# Designing a minibinder against Roseomonas Hcp

A surface built mostly of β-strands and loops poses an awkward chemical problem. Greasy side chains lie beside polar and charged ones, and a partner must cover the former without leaving the latter unsatisfied. The target here was such a surface on Hcp, a type VI secretion system tube protein from Roseomonas.

Target sequence: MPILLVIAGVTGNCAIAGYEDWLALNDFSWGGTRGTLQQRTAENRSISTLAVAPQLRAIKLSRESDDLTPDLWTLMLSMSKKWMEVIWLRTGTDGPTPYLKLTLENALITSMGEAAEGGSPVETITITYEKLTLTVINVGNDFGGAQDVVTYDLPGARRA

Starting minibinder: SPQVFEFEANGKTIRITIRQSRNSKGHWDVKVRIEVEDADGDEDVRNVNFNDLDAGDSETFDFRLGDFSFSVSADVSDKDGKLVNEITIEFAQ

Modelled complex:
Amino acid sequence: MPILLVIAGVTGNCAIAGYEDWLALNDFSWGGTRGTLQQRTAENRSISTLAVAPQLRAIKLSRESDDLTPDLWTLMLSMSKKWMEVIWLRTGTDGPTPYLKLTLENALITSMGEAAEGGSPVETITITYEKLTLTVINVGNDFGGAQDVVTYDLPGARRA
Amino acid sequence: SPQVFEFEANGKTIRITIRQSRNSKGHWDVKVRIEVEDADGDEDVRNVNFNDLDAGDSETFDFRLGDFSFSVSADVSDKDGKLVNEITIEFAQ
């Protein structure tokens, strides 16, 4: 399931139709949807404790380094605060469909690292923010998607 | 099944549990539980319920819980014959 990032003023290079201005991510860590499942079952309290106040709000991303990497380094080195958004896409009947959005206001790239292992370099990006908005989108397939089964239960109908 | 989001801020654990379902009219019922738990295990909890939302309905509830401001909203619309529910949770310190 793709995870995409958009940064105000940065024109992305994502290949997904409708999201051409976005950047594709390999990984995302905040304690959100993907992290919630891992963090509820495998949460490492010692690491969270070591990541006191600043890192408790920090978001960590990874992506393959590409021709946009210099733009990201420029944002970090210039200490430019930007509006940013992360979306999670799932396969829908009408193509890629967002189901989770994380909006970051006055976000700042605070660190970047590059590592390579036999292929395109991978960059790790840490972002802080002043305001966070979580948007959960449920399209509500009558018969599919996260629906699985819609049961008519008179009264209390809805779920199987 | 519920969606659960969990993160830490200011040394506290914030857990957001979202349950949404279609009622007998085919409209959305939304339940959002927000928990703020300190290191000692003491917690503050708020439950937000929005019921019977149809296309064009929008509800918002703003509140403080501990040291944090929350805005919970649901906006239901008709997109291509499907009743779409967008739940937005804004969090600030």

All structures and binding outcomes were computed, and nothing was measured. Each design was made from the best one so far, the template, and compared with it. Mutations always refer to the binder. The starting design could not be placed reliably on the target.

## F5->V

F5->V showed a predicted loss of affinity relative to the template. It replaced an aromatic ring on the first strand with a small branched side chain. Neither version had a trustworthy pose, so contacts could not explain the difference.

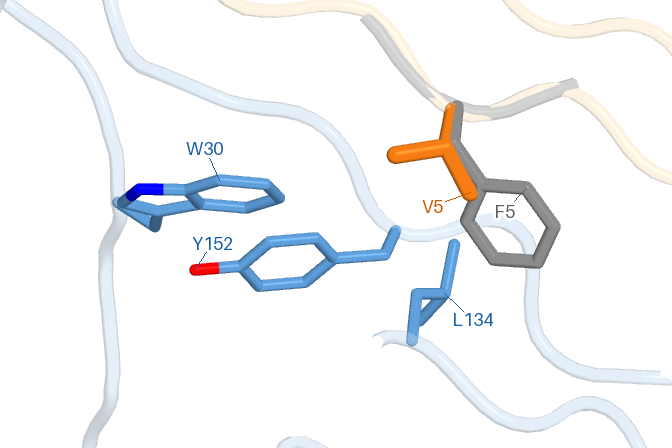
F5->V near target W30, L134 and Y152, with the old binder overlaid on the new pose (old side chain gray, new orange, target blue). The close-ups each come from a single predicted structure, whose polar contacts are dashed; the text goes by what most predictions agree on, which may be fewer bonds.

## S21->R, I87->T and F91->M

With S21->R, I87->T and F91->M, predicted binding improved greatly, and this became the template. A defined pose appeared, in which T87 and M91 on strand 7 made backbone hydrogen bonds to target V136 and L132, as paired β-strands do. R21, on strand 2, made no lasting contact. The side chains may have helped indirectly, but no single mutation could be credited.

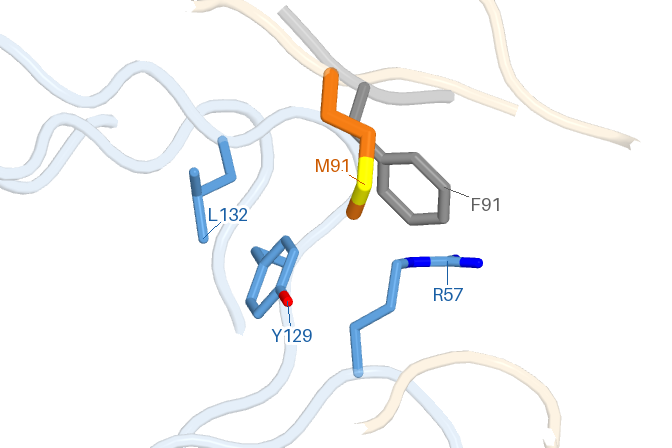
F91->M with target R57, Y129 and L132.

## E6->S, A9->R and Q93->L

For E6->S, A9->R and Q93->L, the predicted association was about on par with the template, which was kept. The pose moved, and position 6 still only grazed target W30. R9 packed on target Y129 and hydrogen-bonded to its backbone, while A9's packing and Q93's hydrogen bond with target R57 disappeared. Gains and losses may have cancelled.

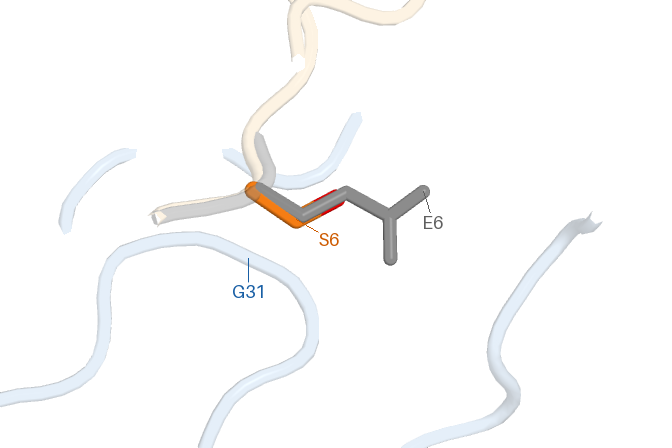
E6->S near target G31, with the old binder overlaid on the new pose.

## Q3->I, A9->E and T88->Y

The Q3->I, A9->E and T88->Y variant was predicted to be much the weaker binder, and had no reliable pose. In the template, Q3 had brushed target V136, V150 and Y152, A9 had packed on R57, and T88 had hydrogen-bonded to T135. Tyrosine may have been too long to keep that bond, though the three effects were inseparable.

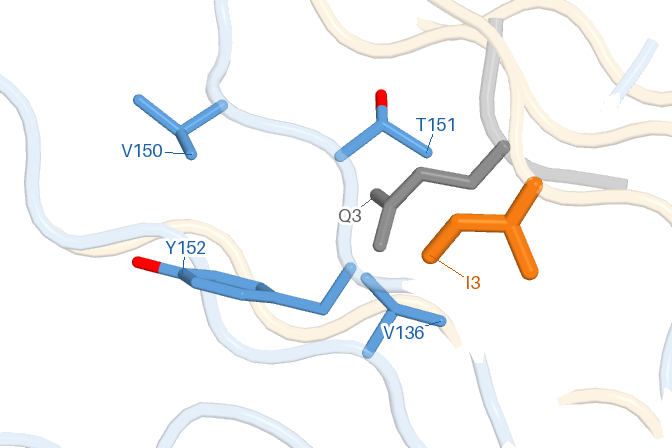
Q3->I with target V136, V150, T151 and Y152.

## Q3->H

Between the template and Q3->H, the prediction favored the template by far. Histidine packed on target V136 and Y152, which glutamine had only brushed, but binder A9 and Q93 both lost target R57. Closer packing at one end of strand 1 apparently cost contacts elsewhere.

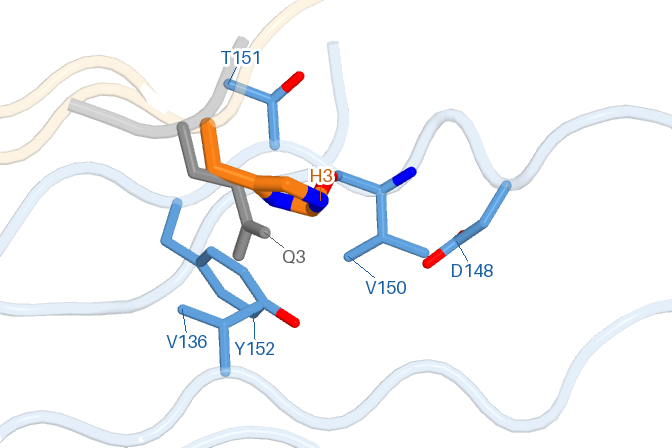
Q3->H with target V136, V150 and Y152.

## N85->S, T88->D and E90->D

The N85->S, T88->D and E90->D form was modelled to grip far less tightly, with no dependable pose. All three positions lay on strand 7. N85 had paired with the backbone of target N138, T88 had hydrogen-bonded to T135, and E90 had packed on K131 and T133, forming a salt bridge with the lysine. Aspartate has less reach than glutamate and favors strands poorly, so the pairing may have suffered.

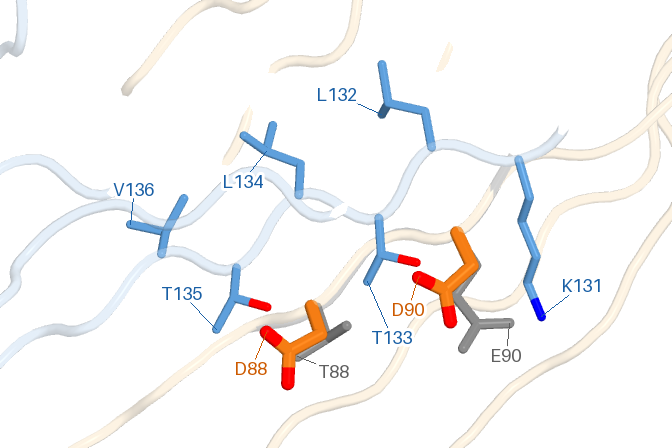
E90->D and T88->D, overlaid on the earlier pose, with target K131, T133 and T135.

## F5->Y

F5->Y brought a large predicted loss of affinity, and the pose became uncertain. F5 had packed among target L100, L134, V136 and L154. Tyrosine adds only a hydroxyl, which probably found no partner in that hydrocarbon patch.

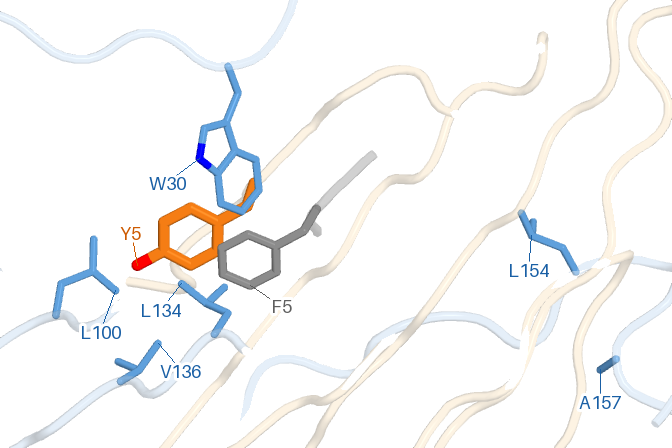
F5->Y with target L100, L134, V136 and L154.

## F7->E, R22->H and E86->D

With F7->E, R22->H and E86->D, computed binding weakened sharply and no pose was credible. F7 had packed on target W30, R22 had hydrogen-bonded to the G140 backbone, and E86 had rested on I137. Replacing a packing ring with a charge was a plausible cause, but so was shortening either of the other side chains.

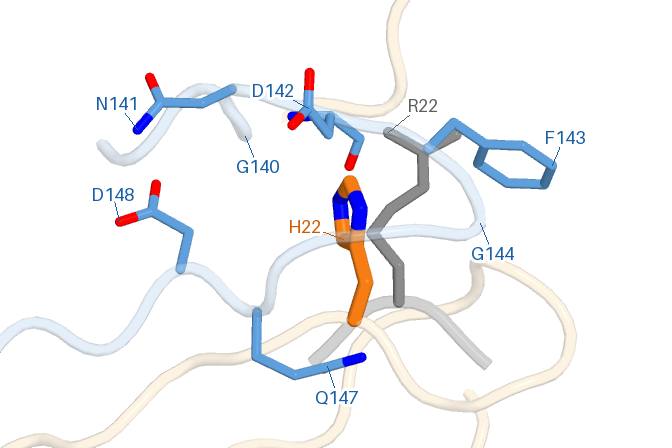
R22->H with target G140, D142 and Q147.

## L83->Q

For L83->Q, the predicted association was favored over the template, and the mutation was carried forward. Leucine had only skimmed target N138, V139 and G140, whereas Q83 made a backbone hydrogen bond with G140, extending the strand pairing. Binder Q20 also gained hydrogen bonds to target N138 and the V136 backbone. Glutamine presumably helped the strand settle, since its new bond did not involve the side chain.

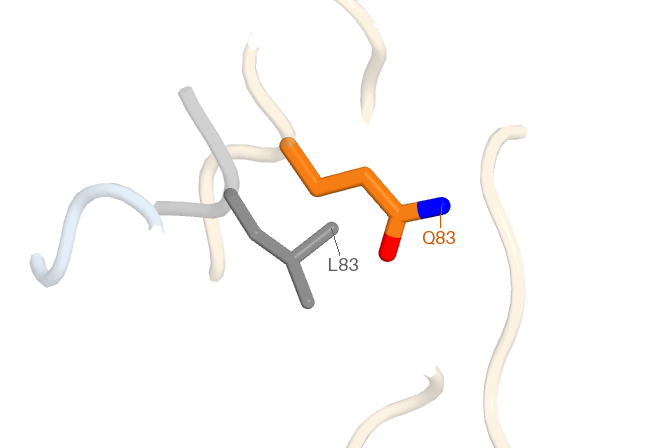
L83->Q, with no target residue close enough to be drawn.

## Q3->H, F5->D and E90->R

The Q3->H, F5->D and E90->R variant was expected to bind far more weakly. The pose shifted, H3 and D5 held no steady contact, and binder N10 lost target R57. R90 hydrogen-bonded to target T133 but gave up the K131 salt bridge. Aspartate was chemically ill suited to the hydrophobic patch F5 had covered, although its share of the loss was unclear.

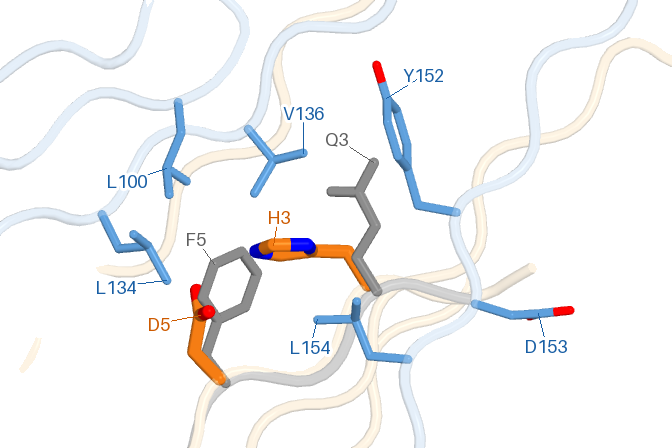
F5->D and Q3->H near target L134, V136 and Y152, with the old binder overlaid on the new pose.

## E8->P

Of the template and E8->P, the template was by far the better predicted binder. E8 had packed on target T33 and L154, whereas proline only grazed G31, L56, R57 and Y129. Binder N10 also stopped packing on R57. In this sequence context, proline's rigid backbone seemed to seat the end of strand 1 poorly.

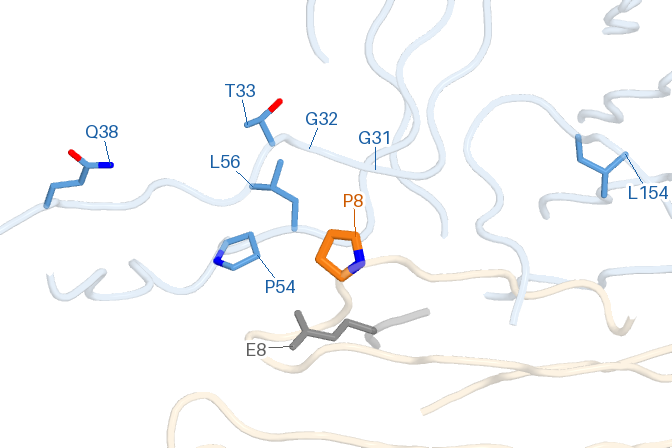
E8->P with target G31, T33, L56 and L154.

## F5->W, N10->T and E90->A

The F5->W, N10->T and E90->A form had a much looser predicted grip. In a shifted pose, W5 lay on target W30 and Y152, having left L100, L134 and V136, perhaps because of its bulk. T10 traded target R57 for P54, and A90 lost the K131 salt bridge. New contacts, including a salt bridge from binder E8 to R57, did not compensate.

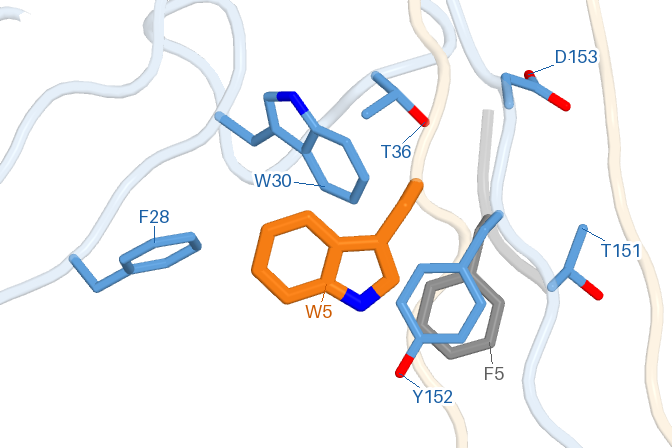
F5->W near target W30 and Y152, with the old binder overlaid on the new pose.

## E6->D, F7->L and Q83->L

E6->D, F7->L and Q83->L together showed a large drop in predicted affinity. D6 and L7 gained backbone hydrogen bonds to target L154, and L7 still packed on W30, but position 6 stayed near the like-charged D153. The pose moved, binder N10 lost target R57, and restoring leucine at 83 removed the G140 bond, consistent with the earlier benefit of glutamine.

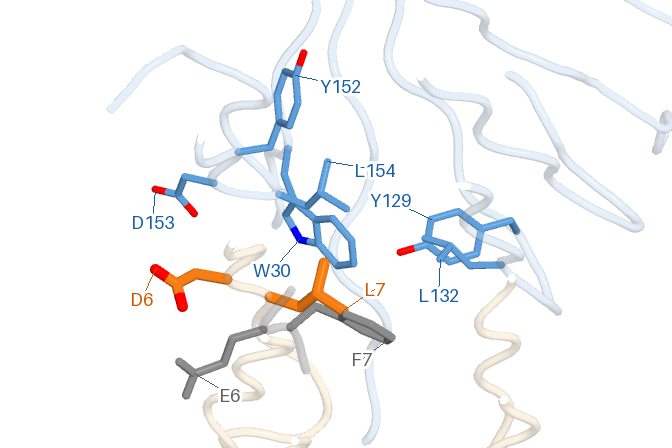
E6->D and F7->L with target W30, D153 and L154.

## Q20->W, T87->Q and M91->Q

With Q20->W, T87->Q and M91->Q, modelled binding weakened greatly. Both new glutamines kept their backbone bonds to target V136 and L132, but W20 only brushed N138, losing Q20's hydrogen bonds. The pose shifted, and binder N10 and W28 lost target R57 and N138, respectively. Keeping those backbone bonds was evidently not enough.

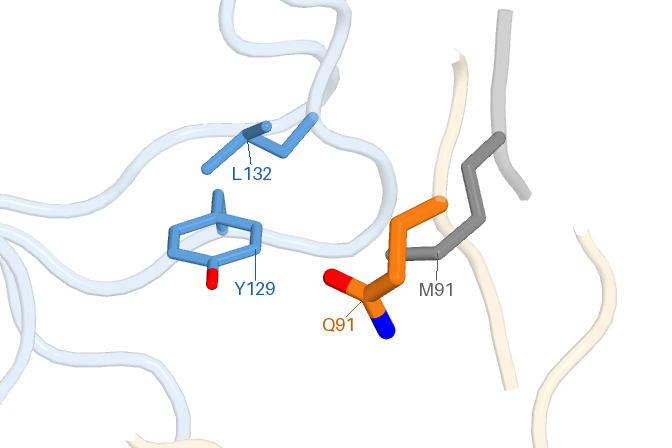
M91->Q with target Y129 and L132.

## E8->P, T13->D and Q20->S

For E8->P, T13->D and Q20->S, the computed association was favored, making this the template. P8 now packed on target W30, G32 and T33. D13 formed a salt bridge with target R34 where threonine had made no steady contact, and binder D38 added a backbone hydrogen bond to R34. S20 gave up Q20's hydrogen bonds. Since proline alone had been costly, its value apparently depended on one or both companions.

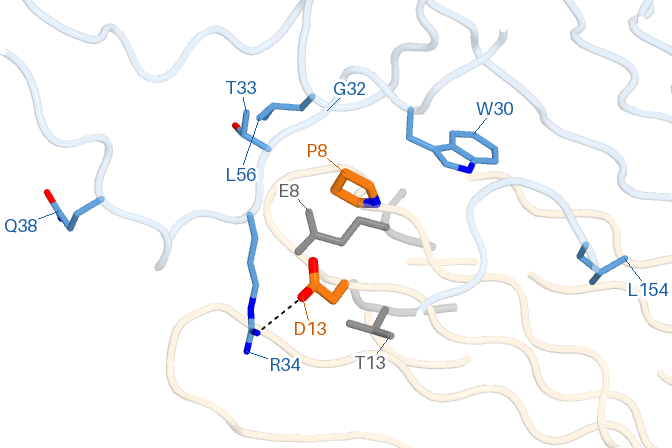
E8->P and T13->D with target W30, G32, T33 and R34.

## Q3->Y, R15->Q and S20->M

The Q3->Y, R15->Q and S20->M variant was probably the weaker binder, by prediction. Y3 and M20 both packed on target V136, but Q3's hydrogen bonds to N138 and the Y152 backbone vanished, as did binder D38's bond to R34. Position 15 made no steady contact either way. Added bulk seemed a poor exchange for those polar interactions.

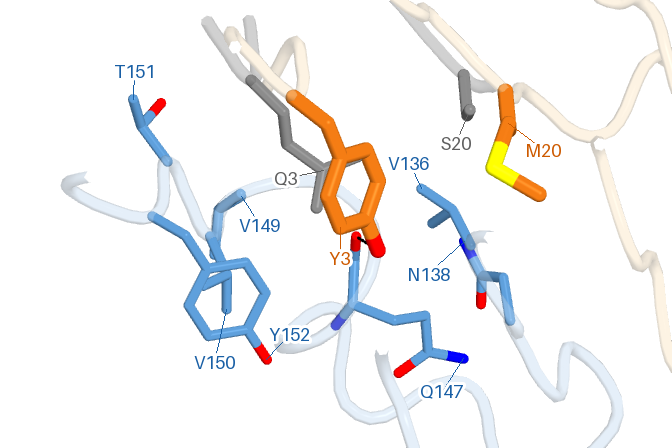
Q3->Y and S20->M with target V136, N138 and Y152.

## E6->Y, D38->W and A92->Y

Between the template and the E6->Y, D38->W and A92->Y variant, the model preferred the template. Y6 found no stable partner, Y92 packed on target K131 just as alanine had, and position 38 lost its bond to R34. As the pose shifted, binder I14 gained target L154, while F5 lost both L134 and L154.

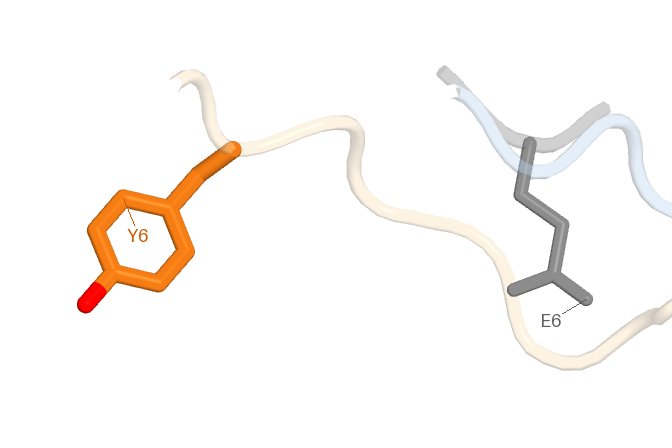
E6->Y, with the old binder overlaid on the new pose and no target residue close enough to be drawn.

## What this target wants from a binder

The best design carried E8->P, T13->D, Q20->S, S21->R, L83->Q, I87->T and F91->M. It had a confidently modelled interface and was predicted to bind far better than the start.

Final sequence: SPQVFEFPANGKDIRITIRSRRNSKGHWDVKVRIEVEDADGDEDVRNVNFNDLDAGDSETFDFRLGDFSFSVSADVSDKDGKQVNETTIEMAQ

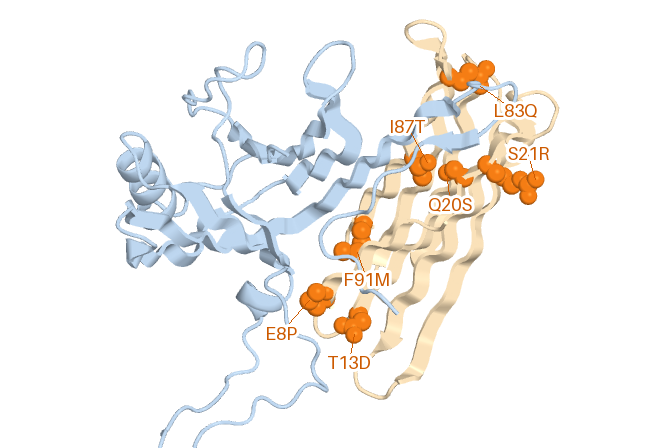
The final complex, with the target pale blue, the binder pale orange and side chains that differ from the start as orange spheres.

The predictions favored a paired strand as the foundation, with binder Q83, N85, T87, I89 and M91 hydrogen-bonding to the backbone of target G140, N138, V136, L134 and L132. Along it, T88 supplied a small polar partner for target T135, and E90 a long acidic one for K131.

Hydrophobic packing came from binder F5 on target L134 and L154, F7 and P8 on W30, I18 on V136, and W28 around V139. Polar side chains secured the margins: binder Q3 to target N138, N10 to R57, D13 and E37 to R34, and R22 to D142.

The clearest things to avoid, by prediction, were a hydroxyl on the ring at position 5, histidine at 3, leucine at 83, and proline at 8 without its accompanying mutations. Designs that removed the acid at 90 or put large side chains at 20 also fared worse, though always alongside other changes. New local contacts seldom paid when established ones were lost elsewhere.